# Reading a nanobody interface on exodeoxyribonuclease III

The target is exodeoxyribonuclease III from Bacteroidota, a DNA repair nuclease, and the sequence here may be just one domain of it.

Target sequence: MKLISWNVNGIRAIAQKNFFEDFKNLNPDILCLQETKAQDGQVAETLTHVEGYYLYSNSAGRKGYSGTAILSKTEPLSVINNIGLADHDTEGRVICAEYEQFYLINVYVPIRGTT

The binder is a 121-residue nanobody.

Starting design: QVQLVESGGGLVQAGGSLRLSCAASGRPSNVKGRGWFRQAPGKEREFVAVVKHSDGRTDYAHSVKGRFTISRDNAKNTVYLQMNSLKPEDTAVYYCAVIYLSSSRRISFYWGQGTQVTVSS

Residues are numbered sequentially along each chain, without an antibody numbering scheme. The site runs from helical A44 and E45 through a loop (L47 to E51) into a strand (G52 to S57), with helical R12, A15 and Q16 and loop residue E75 also nearby.

Nothing here is measured: all structures and outcomes are computed. Each variant makes a substitution in the template, meaning the best design so far.

## 1. S104P

Adding S104P to the binder should make binding much weaker. In CDR3, S104 only grazes the target's Y54, Y56 and E75, yet with proline the complex cannot be modelled reliably. Proline restricts the backbone, so it may distort the neighbouring stretch that pairs with the target's strand.

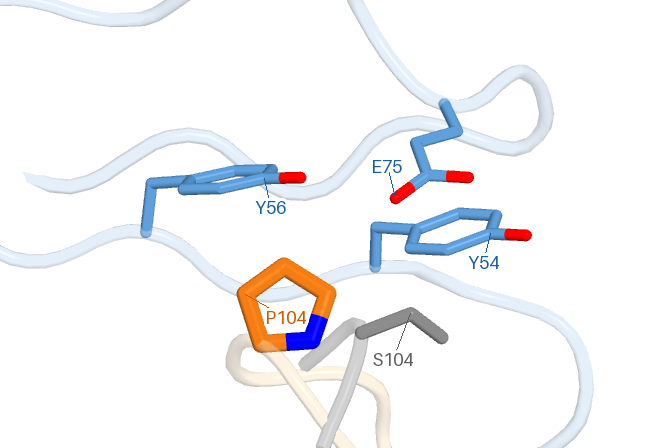
S104P near target Y54, Y56 and E75, with the old side chain gray, the new one orange and target residues blue. Only one of the repeated predictions is pictured each time, with dashes for its possible hydrogen bonds; the text counts only contacts that most of the models share.

## 2. D59N

A change is made to the binder: D59N. The predicted outcome for binding is essentially no change. This CDR2 aspartate brushes target A15, Q16, F20 and H49, while asparagine donates a hydrogen bond to the A15 backbone. Binder K52 and T58 also gain hydrogen bonds, to target T46 and Q16 respectively. Exposed polar bonds often just replace bonds to water, which could explain the flat result.

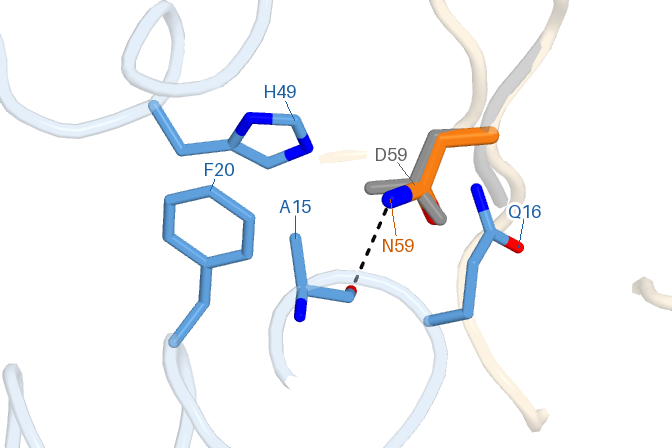
D59N with target A15, Q16, F20 and H49.

## 3. D55P

What D55P does, basically, is reduce predicted binding. D55 in CDR2 sits near the target's E45, a like charge, and proline keeps no consistent contact. Removing repulsion ought to help, so the cost may lie in how proline reshapes the loop.

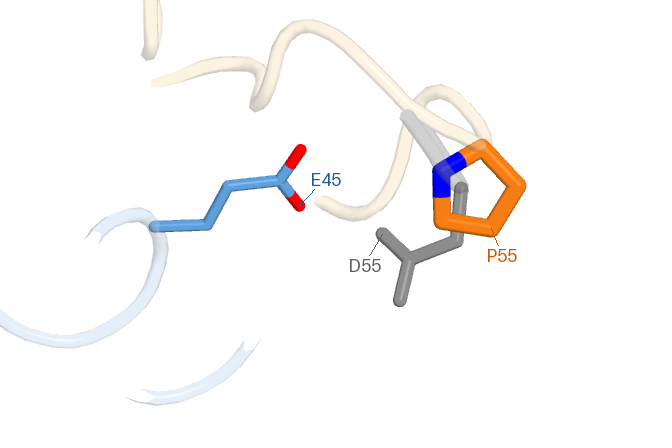
D55P beside target E45.

## 4. R106L

With R106L, binding should be about the same. R106 in CDR3 lies against target G52 and Y54 and hydrogen-bonds to the G52 backbone. Leucine gives up that bond but covers G52, Y53 and Y54, while binder W111 loses its hydrogen bond to target E51. Nonpolar bulk seems an adequate stand-in for arginine.

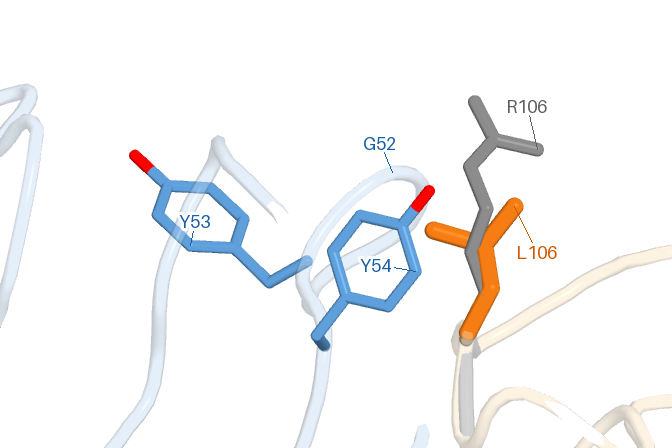
R106L with target G52, Y53 and Y54.

## 5. F109H

The next substitution is F109H, and the computed outcome is no real change. F109 in CDR3 rests on the target's E51. Histidine keeps that contact and adds a hydrogen bond to the target's T48 backbone, so a polar ring appears to serve as well as a greasy one.

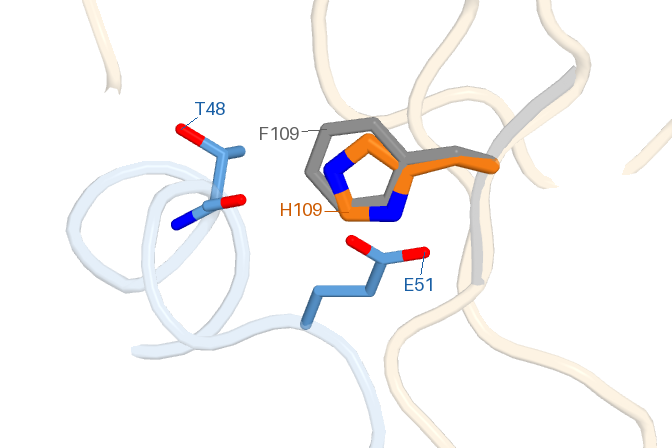
F109H with target T48 and E51.

## 6. R106A

What R106A does in the model is sharply reduce binding. Alanine reaches only target Y54, losing arginine's packing and hydrogen bond at G52. The bond from binder W111 to target E51 goes too, but leucine loses that harmlessly, so the missing coverage of the strand is the likelier cause.

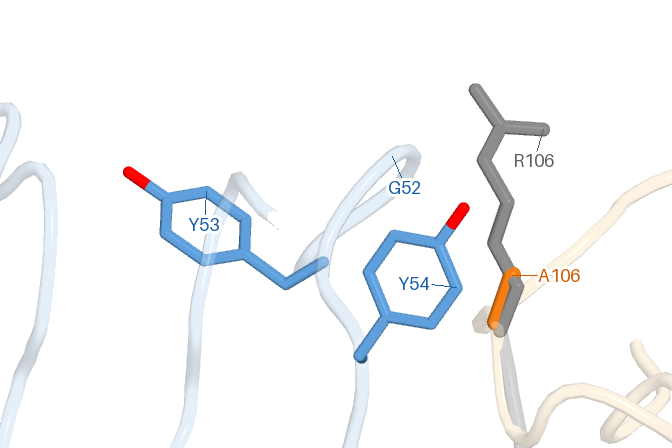
R106A with target G52, Y53 and Y54.

## 7. S54D

Adding S54D should leave binding roughly where it is. In CDR2, S54 hydrogen-bonds to target E45 through both backbone and side chain. Aspartate keeps the backbone bond and rests against E45, but trades the side-chain bond for a like charge. That tolerance suggests the backbone bond matters more.

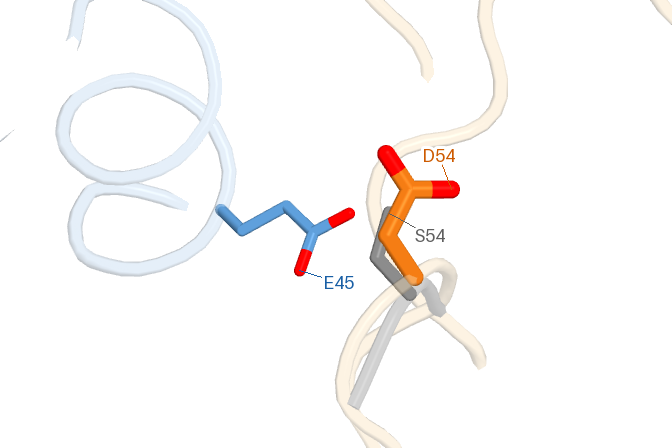
S54D beside target E45.

## 8. R106S

The binder now gets R106S, and the predicted outcome is a decline. Like alanine, serine touches only target Y54, and binder W111 again lets go of target E51. Binder R57 is no longer close to the like charge of target R12, but any relief apparently fails to offset the lost coverage.

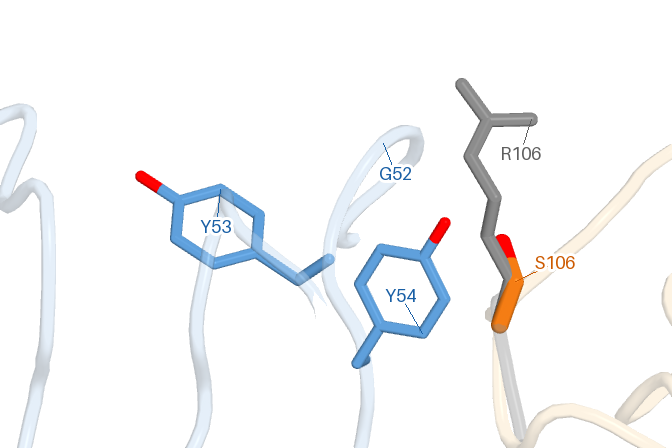
R106S with target G52, Y53 and Y54.

## 9. F109N

What F109N does is boost predicted binding, and this variant becomes the template. Asparagine sits on target E51 as phenylalanine did. Binder I107 now contacts E51 too, and the like-charge encounter between binder R57 and target R12 disappears. Since histidine brings no gain, smaller size may matter more than polarity, perhaps letting CDR3 settle closer.

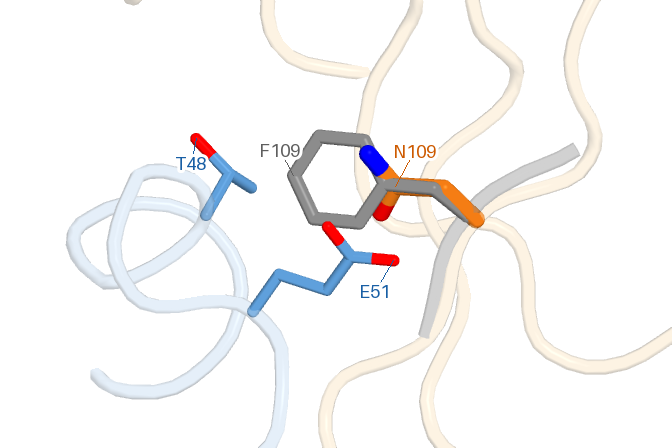
F109N with target T48 and E51.

## 10. V50W

Adding V50W should make binding far weaker. The binder's V50, in CDR2, lies against target H49. Tryptophan instead contacts target T48 and hydrogen-bonds to the E45 backbone. Despite the new bond, the large ring probably crowds a spot suited to something compact.

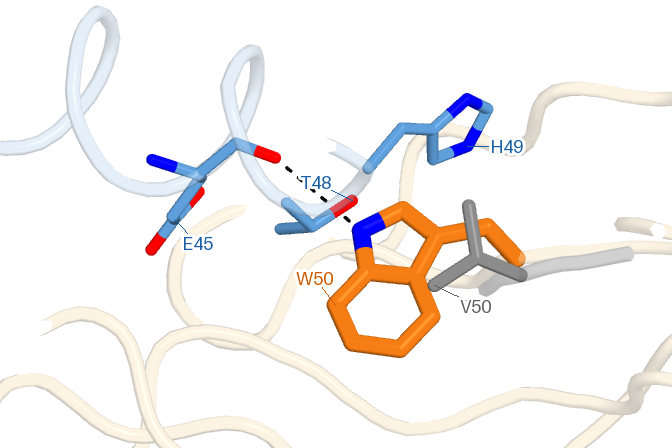
V50W with target E45, T48 and H49.

## 11. R106T

Another change is made to the binder: R106T. The predicted outcome is a steep decline. Arginine's hold on target G52 and Y54 gives way to a complex with no dependable placement. Threonine, like alanine and serine, is presumably too short to cover the strand.

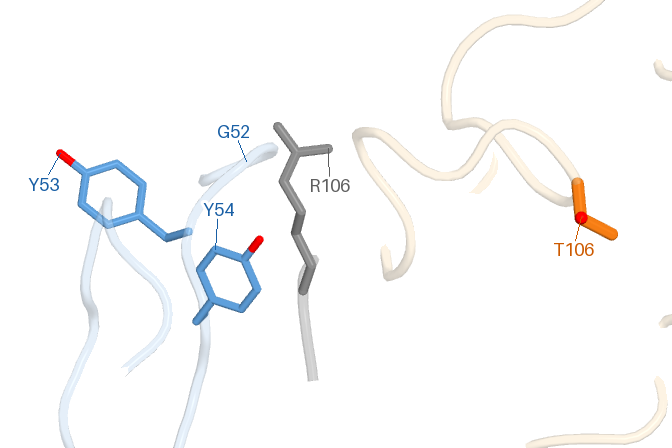
R106T laid onto the earlier design's pose, with target G52, Y53 and Y54.

## 12. S104R

S104R basically leaves predicted binding as it was. Where serine skims the surface, arginine reaches target E75 and forms a salt bridge. Exposed charge pairs often earn little. Arginine's acceptance here also supports a backbone explanation for the proline result.

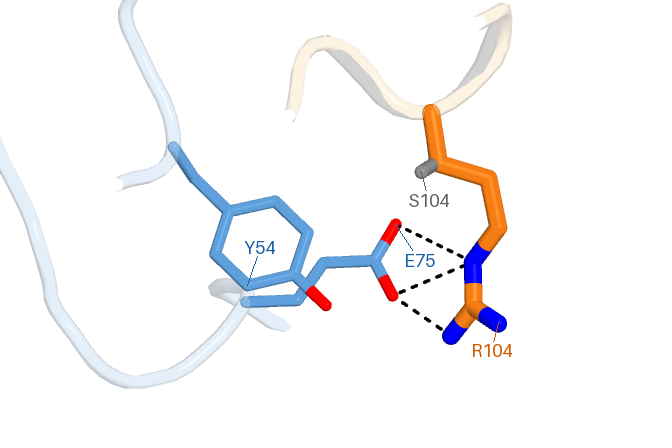
S104R with target Y54 and E75.

## 13. I107R

With I107R, binding should be much weaker. I107 in CDR3 nestles against target V50, E51 and L55, while its backbone pairs with that of target G52 and Y53. Arginine leaves no trustworthy model of the complex. A long, charged side chain likely fits poorly against V50 and L55, even with acidic E51 nearby.

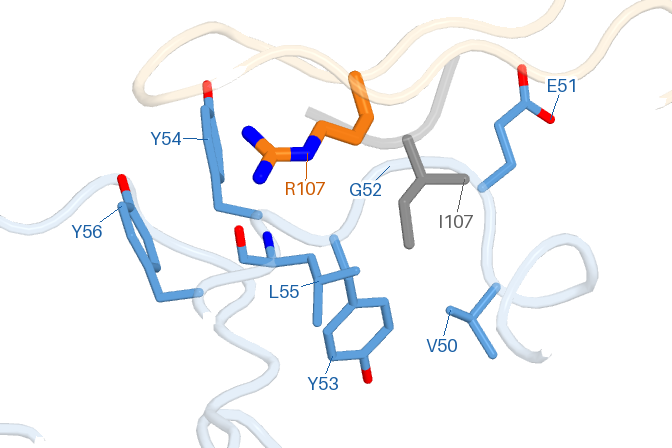
I107R laid onto the earlier design's pose, with target residues V50 through Y56.

## 14. K52G

The binder takes K52G, and the computed outcome is an improvement, making this the new template alongside F109N. In CDR2, K52 leans on target E45 without a salt bridge, and glycine hardly touches it. However, binder D55 gains a backbone hydrogen bond to E45, and binder R57 now lies against target R12. Removing the side chain seems to let the loop move in.

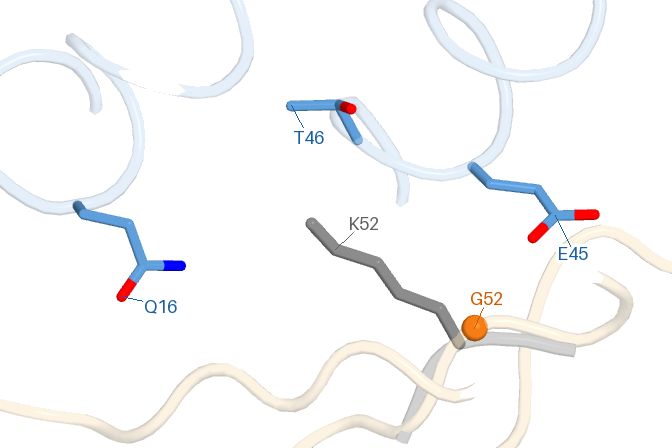
K52G with target Q16, E45 and T46.

## 15. V50E

What V50E does, according to the prediction, is greatly reduce binding. The binder's valine now makes only glancing contact with target T48 and H49, yet glutamate leaves the binding arrangement uncertain. Those light contacts don't explain the drop, though partly burying a charge could.

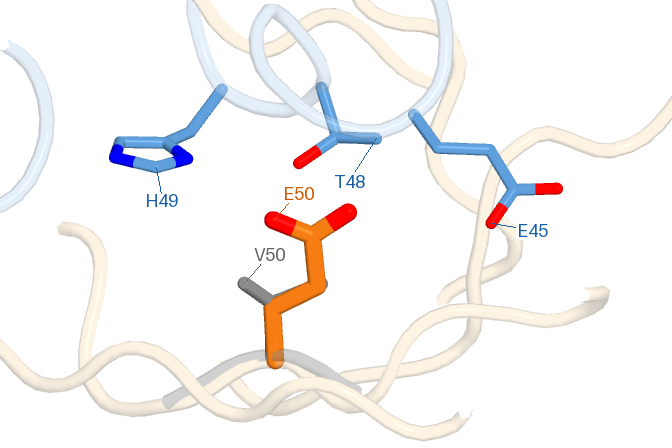
V50E laid onto the earlier design's pose, with target E45, T48 and H49.

## 16. G52L

Adding G52L to the binder should weaken binding considerably. Leucine presses on target E45, which glycine scarcely reaches, and binder V50 and I107 gain contacts with target H49 and L47 respectively. But the backbone bond from binder D55 to E45 is lost. As with lysine, bulk here appears to hold CDR2 away.

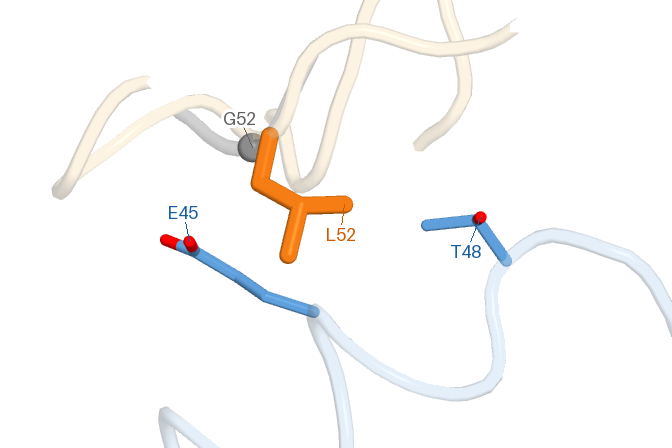
G52L with target E45 and T48.

## 17. R57F

A change is made in CDR2: R57F. The expected outcome for binding is little or no change. Arginine lies against target R12, whereas phenylalanine contacts target A15, Q16 and T46. Binder D55 and I107 also gain packing, on target E45 and T48 respectively. The extra contacts bring no evident benefit, so this position seems permissive.

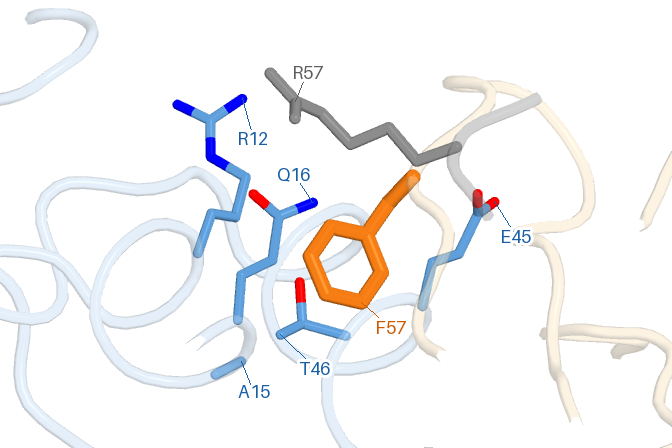
R57F with target R12, A15, Q16, E45 and T46.

## What this target wants

The best design carries K52G+F109N. It is predicted to bind better than the starting design, with a confidently modelled interface.

Final design: QVQLVESGGGLVQAGGSLRLSCAASGRPSNVKGRGWFRQAPGKEREFVAVVGHSDGRTDYAHSVKGRFTISRDNAKNTVYLQMNSLKPEDTAVYYCAVIYLSSSRRISNYWGQGTQVTVSS

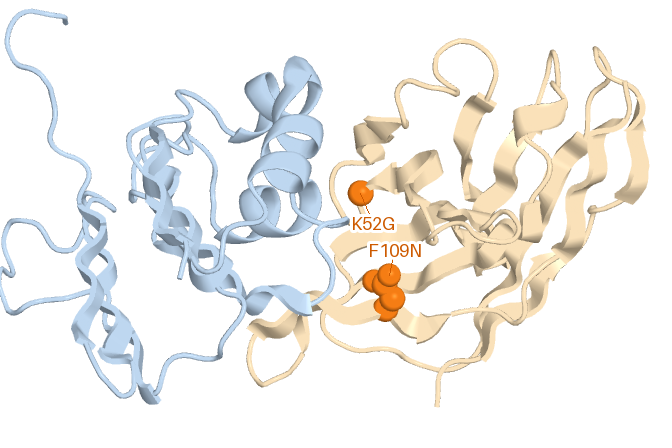
The final complex, with the target pale blue, the binder pale orange and the side chains that differ from the start as orange spheres.

The predictions favor keeping CDR3 paired with the target's strand, through binder R105 with target L55 and binder I107 with target G52 and Y53. On the binder, keep hydrophobic isoleucine at 107 and a side chain with reach at 106, either arginine or leucine. At 109, small, polar asparagine is preferred beside target E51.

The other anchor is target E45, held by backbone hydrogen bonds from binder H53, S54 and D55. The predictions favor glycine at binder position 52, apparently to make room for this, and compact, nonpolar valine at 50. Binder K32, F47, D59 and I99 add contacts along the target's A44 to H49 stretch.

In the binder, avoid proline at 55 or 104, short side chains at 106, arginine at 107, bulk at 52, and tryptophan or glutamate at 50. Extra peripheral hydrogen bonds or a salt bridge bring no predicted gain by themselves, and both computed improvements come from making a side chain smaller.